Refining a nanobody against a betaproteobacterial thioesterase

This site asks a binder to handle opposite charges and exposed backbone at once. On the target, a thioesterase/thiol ester dehydrase-isomerase from Betaproteobacteria, a helix carrying an aspartate and two phenylalanines lies between arginine-bearing strands and an acidic loop. Polar groups that lose their water on binding generally need new partners. All structures and binding outcomes here are computational estimates, and none has been measured.

Target sequence: MKNGLQPGATCARTLTVDRQRTIDFLGESLRIYATPELVRDIEQTCLDFVQGFLDDGESSVGAEVSVQHTGATPLGGEVRIHAEITAVDGRSVTFSVTADDAVERVCSGTHRRFIVDVERLRARVQKKTASMPAVA

Starting nanobody: QVQLQESGGGLVQSGGSLRLSCAASRNILSFKQMGWYRQAPGNQRELVASITRDGDRLYVDSVKGRFTISRDIAENTVYLQMNSLNPEDTAVYYCKGILTESGRILNYWGKGTQVTVSS

Structure prediction before any mutation:
């Protein structure tokens, strides 16, 4: 882990709610930002932020996400995601996250990531894959 | 061989503007992420702004609204437009690129460019 990856570090990302990010089961007039897409955007924001501090061969994987999605943002709306590191414990990094659209706060929550050595993770996954039943 | 070369630093008065450039020796879309970092004397190097291959931008709170990261893909160059500079922005600014090569995540740094903001 690198310097700067410490409690109090903050970042923000702005995105547009495109069609792919909207729910589709309530018809065209109610295409609003889908909660699963908000969760993906939160994870990606934190991943990209942490990646900037890591050494060669390191990355991070998500361990926990907890969000309250409290406002609807329509298709074409702009959303700002803000993340702050609130704790670093060994390889565990915890974030406080919020999101706002042009009108209101639409999300608050937390996210936790583990910093991993990619080669060690690859080896562990390969070992598990070798232990899984093959399909004949 | 990956090389990153920063330019555009200098001395500027408080409230002024500078634009930093980072010229890359390879296609900048080969980097999963590129960014600007800064280090003031006696401090740790800190992230300022980054841009992903897909064009998603991140900024730390201290520079949001004042700094803009951008790129020119045809020129293999990433920029940092710095507006409303204040003395606390004084630092050496480094360009960083992150890429994956043969399954390995690798970091490449430029040599840095000095930005000095006078009162």
């Amino acid at each position: 882990m690198k310097n700067g990856l410490q409690p109090g570090a903050t970042c923000a990302r702005t995105l547009t709610v495109d069609r792919q990010r909207t729910i589709d089961f309530l018809g065209e007039s109610l295409r609003i930002y889908a909660t699963p897409e908000l969760v993906r955007d939160i994870e990606q924001t934190c991943l990209d932020f942490v990646q900037g501090f890591l050494d060669d061969g390191e990355s991070s994987v998500g361990a926990e996400v907890s969000v309250q999605h409290t406002g609807a943002t329509p298709l074409g709306g702009e959303v700002r995601i803000h993340a702050e590191i609130t704790a670093v414990d060994g390889r565990s990094v915890t974030f406080s996250v919020t999101a706002d659209d042009a009108v209101e706060r639409v999300c608050s929550g937390t996210h936790r990531r583990f910093i991993v050595d990619v080669e060690r993770l690859r080896a562990r996954v390969q070992k598990k894959t070798a232990s899984m039943p093959a399909v004949a | 061989q990956v090389q990153l070369q920063e330019s555009g630093g200098g001395l500027v008065q408080s409230g002024g503007s500078l634009r930093l450039s980072c010229a890359a020796s390879r296609n900048i879309l080969s980097f999963k992420q590129m960014g600007w970092y800064r280090q003031a004397p006696g401090n740790q190097r800190e992230l300022v702004a980054s841009i992903t291959r897909d064009g998603d931008r991140l900024y730390v709170d201290s520079v949001k609204g004042r700094f803009t990261i951008s790129r020119d893909i045809a020129e293999n160059t990433v920029y940092l437009q710095m507006n409303s500079l204040n003395p606390e922005d004084t630092a050496v600014y480094y360009c960083k690129g992150i890429l994956t090569e043969s399954g390995r995540i690798l970091n490449y740094w430029g040599k840095g460019t000095q930005v000095t903001v006078s009162s």

Numbering is sequential along each chain and follows no antibody scheme. Target residues are marked as such, and all others belong to the nanobody. Each variant is built on and compared with the reference, meaning the best design so far, which is initially the starting nanobody.

Arg57Tyr in CDR2, together with Ile105Leu in CDR3, is predicted to weaken binding. Arg57 only grazes the target, whereas Tyr57 packs against target Thr14 and forms a backbone hydrogen bond with it. However, the backbone bond from Ile105 to target Gly57 disappears, and the pose shifts, costing framework contacts with target Gly52 and Phe53. Either replacement could be responsible, and neither is kept.

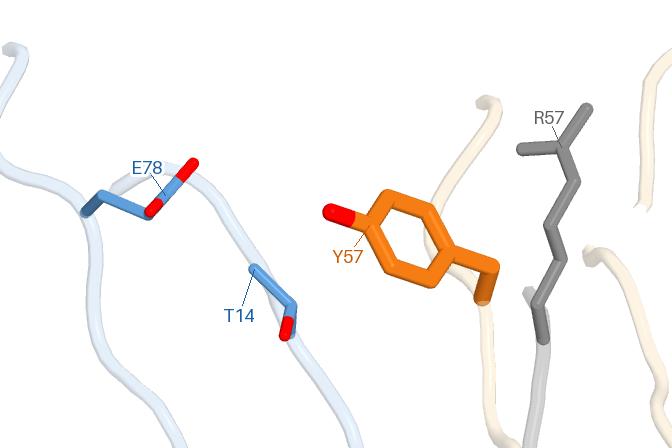
Arg57Tyr near target Thr14 and Glu78, with the old side chain gray, the new one orange and target residues blue. Dashes in these pictures mark polar contacts in a single prediction; the text follows the consensus of the predictions, so the two can differ.

Lys32Tyr, in CDR1, is computed to be favorable. The lysine hardly reaches target Gln51, while the tyrosine hydrogen-bonds to target Gln44 and Asp48. A rigid ring probably holds its hydroxyl against these helix residues better than a flexible lysine can place its amine. This variant becomes the reference.

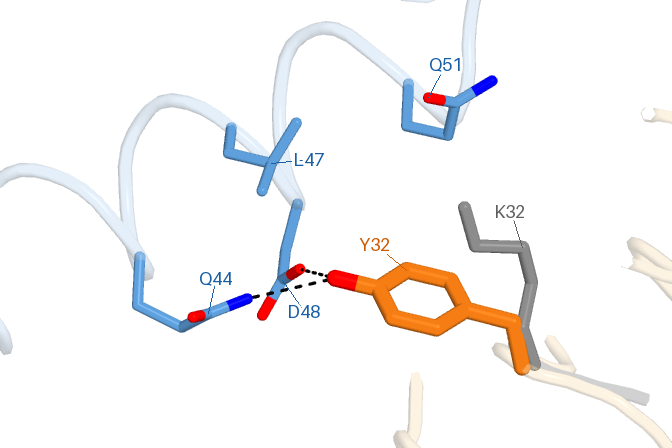
Lys32Tyr beside target Gln44, Leu47, Asp48 and Gln51.

The Leu106Val variant, altered in CDR3, is expected to be a weaker binder. Leucine rests against target Asp56 in the acidic loop, and the shorter valine only brushes it. Lost reach may contribute, though that contact alone need not explain the result. Leu106 stays.

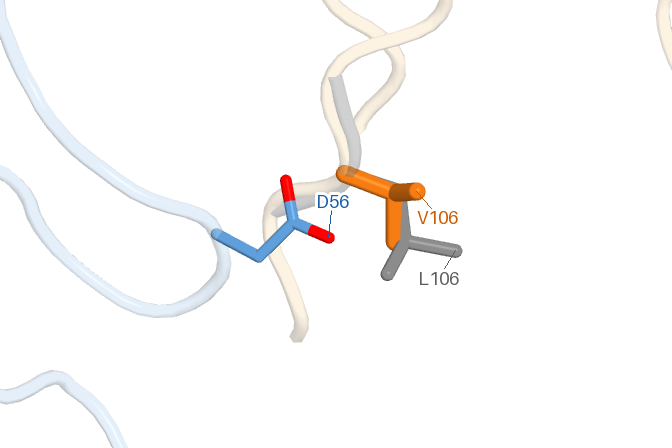
Leu106Val next to target Asp56.

Tyr32Arg is predicted to weaken binding greatly. Arginine might seem a natural partner for target Asp48, but it forms no salt bridge, makes only glancing contact with target Leu47 and gives up both tyrosine hydrogen bonds. As with lysine, positive charge seems no substitute for placement, so Tyr32 remains.

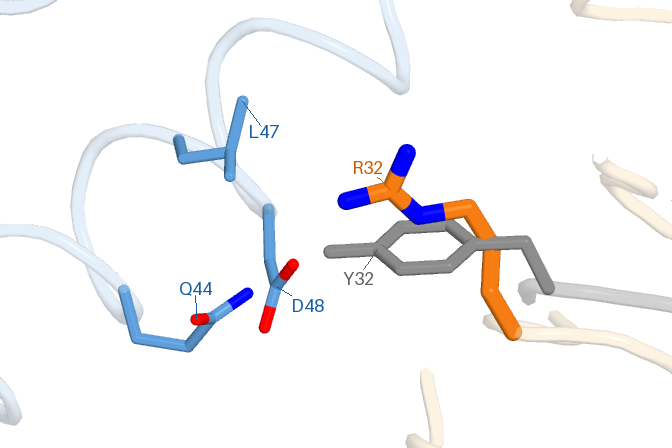
Tyr32Arg with target Gln44, Leu47 and Asp48.

Ile105Ser is computed to be strongly unfavorable and is dropped. The backbone bond to target Gly57 goes, as does the packing of framework Tyr37 against target Gly52. Serine has the same backbone groups, so the isoleucine side chain presumably helps hold CDR3 in a shape that can use them.

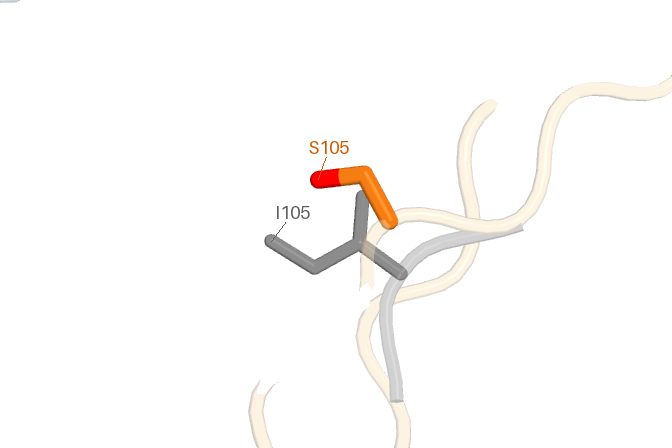
Ile105Ser, with the old binder laid onto the new pose and no target residue close enough to draw.

With Thr52Asp in CDR2 and Gly103Trp in CDR3, the nanobody is expected to be a much weaker binder. Asp52 puts a negative charge near target Asp48, where threonine made little contact. Trp103 packs against target Arg122 but loses glycine's backbone bond to it, and Lys96, Ile105 and Leu106 also lose contacts. Repulsion and a disturbed CDR3 are both plausible causes, and the pair is discarded.

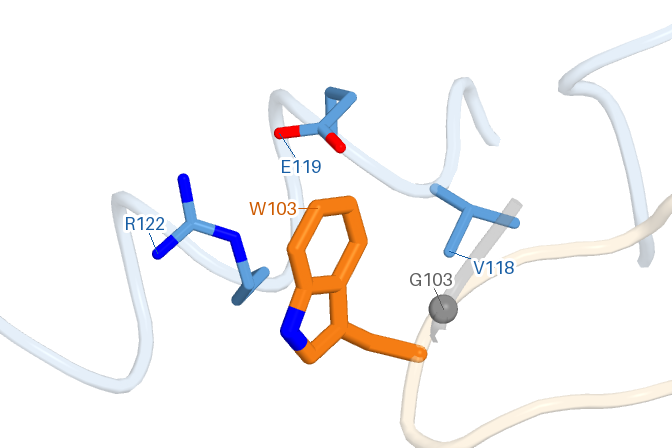
Gly103Trp near target Val118, Glu119 and Arg122.

Asp56Arg and Arg57Glu, which reverse two neighboring CDR2 charges, are predicted to strengthen binding. Asp56 packed against target Arg13. Arg56 keeps that contact despite the like charge, adds packing on target Gln44 and forms a salt bridge with target Asp48. The backbone of Glu57 gains a hydrogen bond to target Arg13. The charges may fit better this way round, though the two contributions cannot be separated. Both enter the reference.

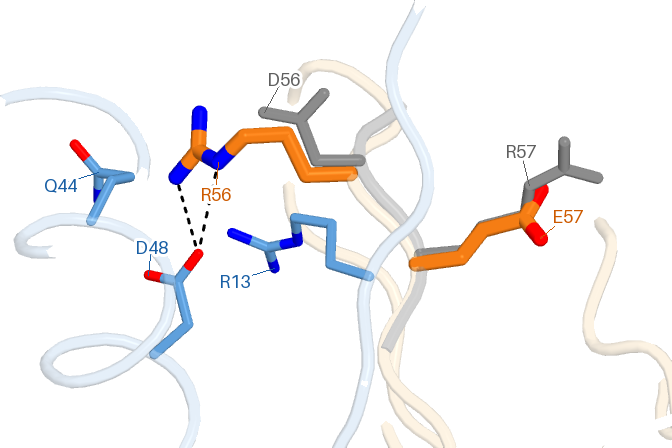
Asp56Arg and Arg57Glu with target Arg13, Gln44 and Asp48.

Combining Ile98Leu and Ile105Val in CDR3 is computed to be highly unfavorable. Local contacts do not explain it: Leu98 still packs on target Gln51, and Val105 keeps the bond to target Gly57 while adding packing there and on target Val118. Elsewhere, Gln33, Leu47 and Lys96 lose contacts along the target helix, which suggests a change in seating. Both isoleucines stay.

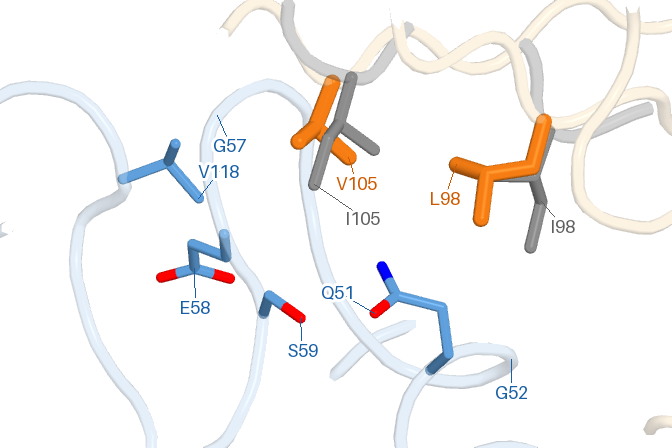
Ile105Val and Ile98Leu among target Gln51, Gly52, Gly57 and Val118.

Leu58Phe in CDR2 plus Gly103Gln is predicted to weaken binding severely. No reliable pose emerges, so there are no new contacts to read. Leu58 nestles among target Cys11, Arg13, Asp48 and Phe49, where a ring may be too bulky, but a contribution from Gln103 cannot be excluded. The reference stands.

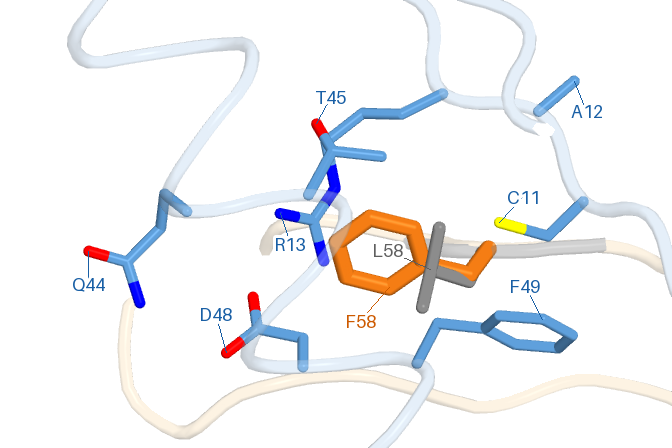
Leu58Phe laid onto the earlier design's pose, among target Cys11, Arg13, Asp48 and Phe49.

Leu106Ile is predicted to leave binding about the same. Like valine, isoleucine makes little contact with target Asp56, so that packing appears dispensable. Overall side-chain size may matter more here. Leucine is retained.

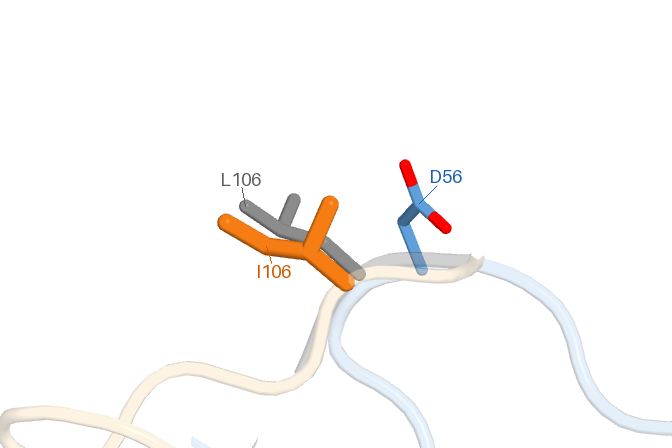
Leu106Ile beside target Asp56.

Gly103Tyr is computed to be roughly neutral and is not adopted. Tyrosine preserves the backbone bond to target Arg122 and adds packing against it. The position evidently has room for a ring, although the extra contact brings no apparent benefit.

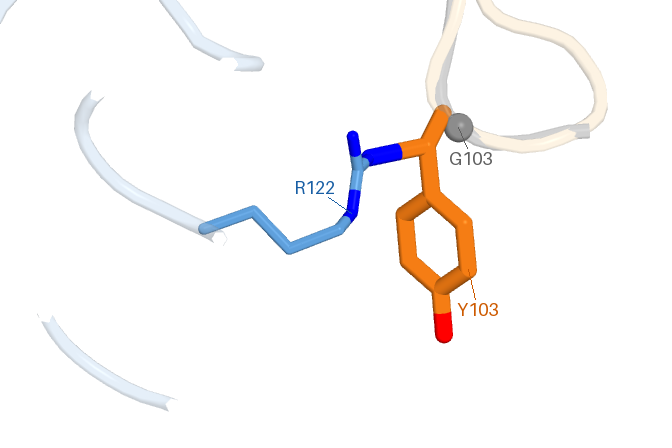
Gly103Tyr next to target Arg122.

A variant carrying Tyr32Ala and Leu58Ile is expected to be a weaker binder. Ile58 touches the same target residues as leucine, whereas Ala32 cannot reproduce the tyrosine's bonds to target Gln44 and Asp48 or its packing on the latter. Losing the tyrosine is the likelier cause, though this pairing does not isolate it. Neither replacement is carried forward.

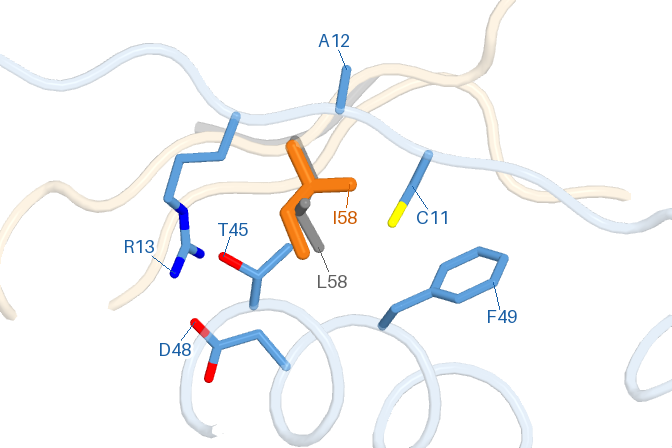
Leu58Ile among target Cys11, Arg13, Asp48 and Phe49.

Glu57Gln with Lys96Arg, at the base of CDR3, is computed to be very unfavorable. Gln57 keeps the backbone bond to target Arg13 but removes a negative charge near it. Arg96 retains lysine's bond to the backbone of target Gly52 and adds one to target Leu54, while Asn107 loses its own bond to that residue. The arginine may simply displace an existing partner. The reference is unchanged.

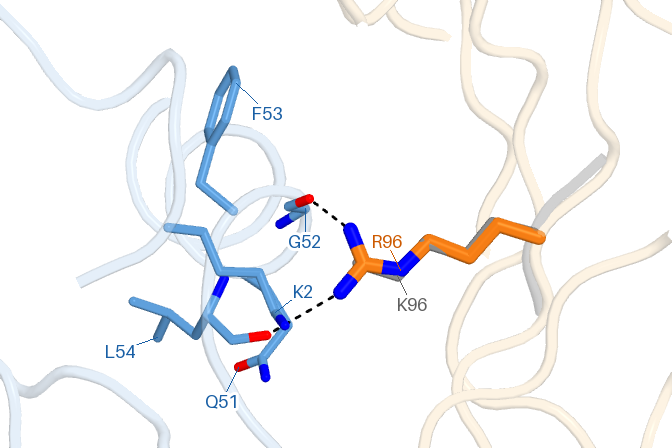
Lys96Arg near target Gln51, Gly52, Phe53 and Leu54.

Arg56Tyr and Tyr59Asp, both in CDR2, are together predicted to strengthen binding. Tyr56 gives up the salt bridge to target Asp48, but still packs on target Arg13, now without like-charge repulsion, and hydrogen-bonds to target Arg21. Asp59 preserves the backbone bond to target Ala12 and adds a salt bridge with target Arg80. Framework contacts also rearrange, with new bonds to target Asn3 and Gly4. Both replacements plausibly suit this arginine-rich surface, and the pair becomes the reference.

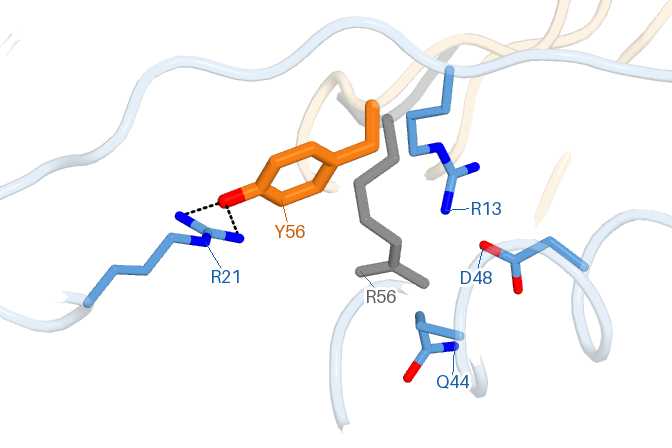
Arg56Tyr with target Arg13, Arg21, Gln44 and Asp48.

Asp59Arg paired with Lys96Arg is expected to give a far weaker binder. Arg59 loses both the salt bridge to target Arg80 and the backbone bond to target Ala12, and neighboring Glu57 loses its bond to target Arg13. Arg96 again reaches the backbone of target Gly52 and Leu54. Positive charge probably suits these strands poorly, but Lys96Arg may share the blame. Neither is kept.

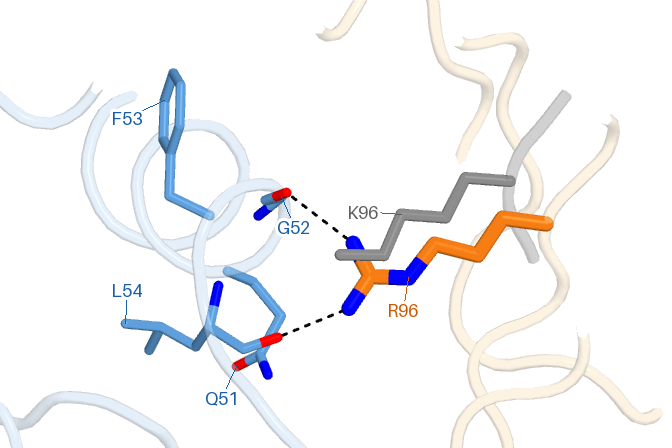
Lys96Arg beside target Gln51, Gly52, Phe53 and Leu54.

The best design overall carries Lys32Tyr, Asp56Tyr, Arg57Glu and Tyr59Asp. It has a confidently modelled interface and is expected to be a much stronger binder than the starting nanobody.

Final nanobody: QVQLQESGGGLVQSGGSLRLSCAASRNILSFYQMGWYRQAPGNQRELVASITRDGYELDVDSVKGRFTISRDIAENTVYLQMNSLNPEDTAVYYCKGILTESGRILNYWGKGTQVTVSS

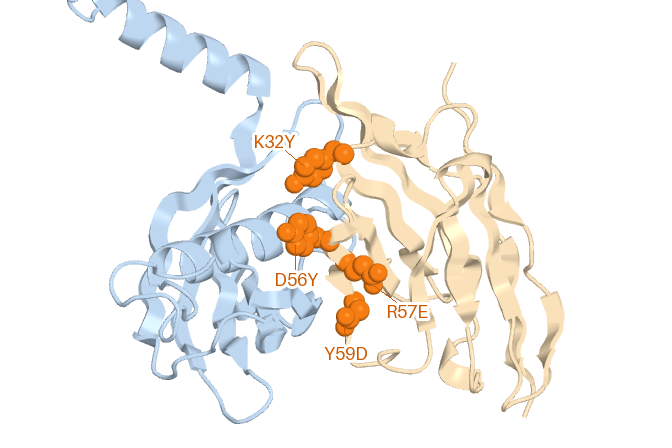
The final complex, with the target pale blue, the nanobody pale orange and side chains that differ from the start as orange spheres.

For this target, the predictions favor tyrosine at nanobody position 32, bonding to target Gln44 and Asp48, and an aliphatic Leu58 against target Phe49. Facing the target's arginines, they favor Tyr56, Glu57 and Asp59, each introduced as part of a pair, with backbone bonds to target Ala12 and Arg13 intact. In CDR3 they favor keeping Lys96, Ile98, Ile105 and Asn107 along the helix and acidic loop, with leucine or isoleucine at 106 and glycine or tyrosine at 103. They argue against Arg32, Ser105 and Val106 directly and, on the less certain evidence of paired replacements, against Asp52, Phe58, Arg59 and Arg96.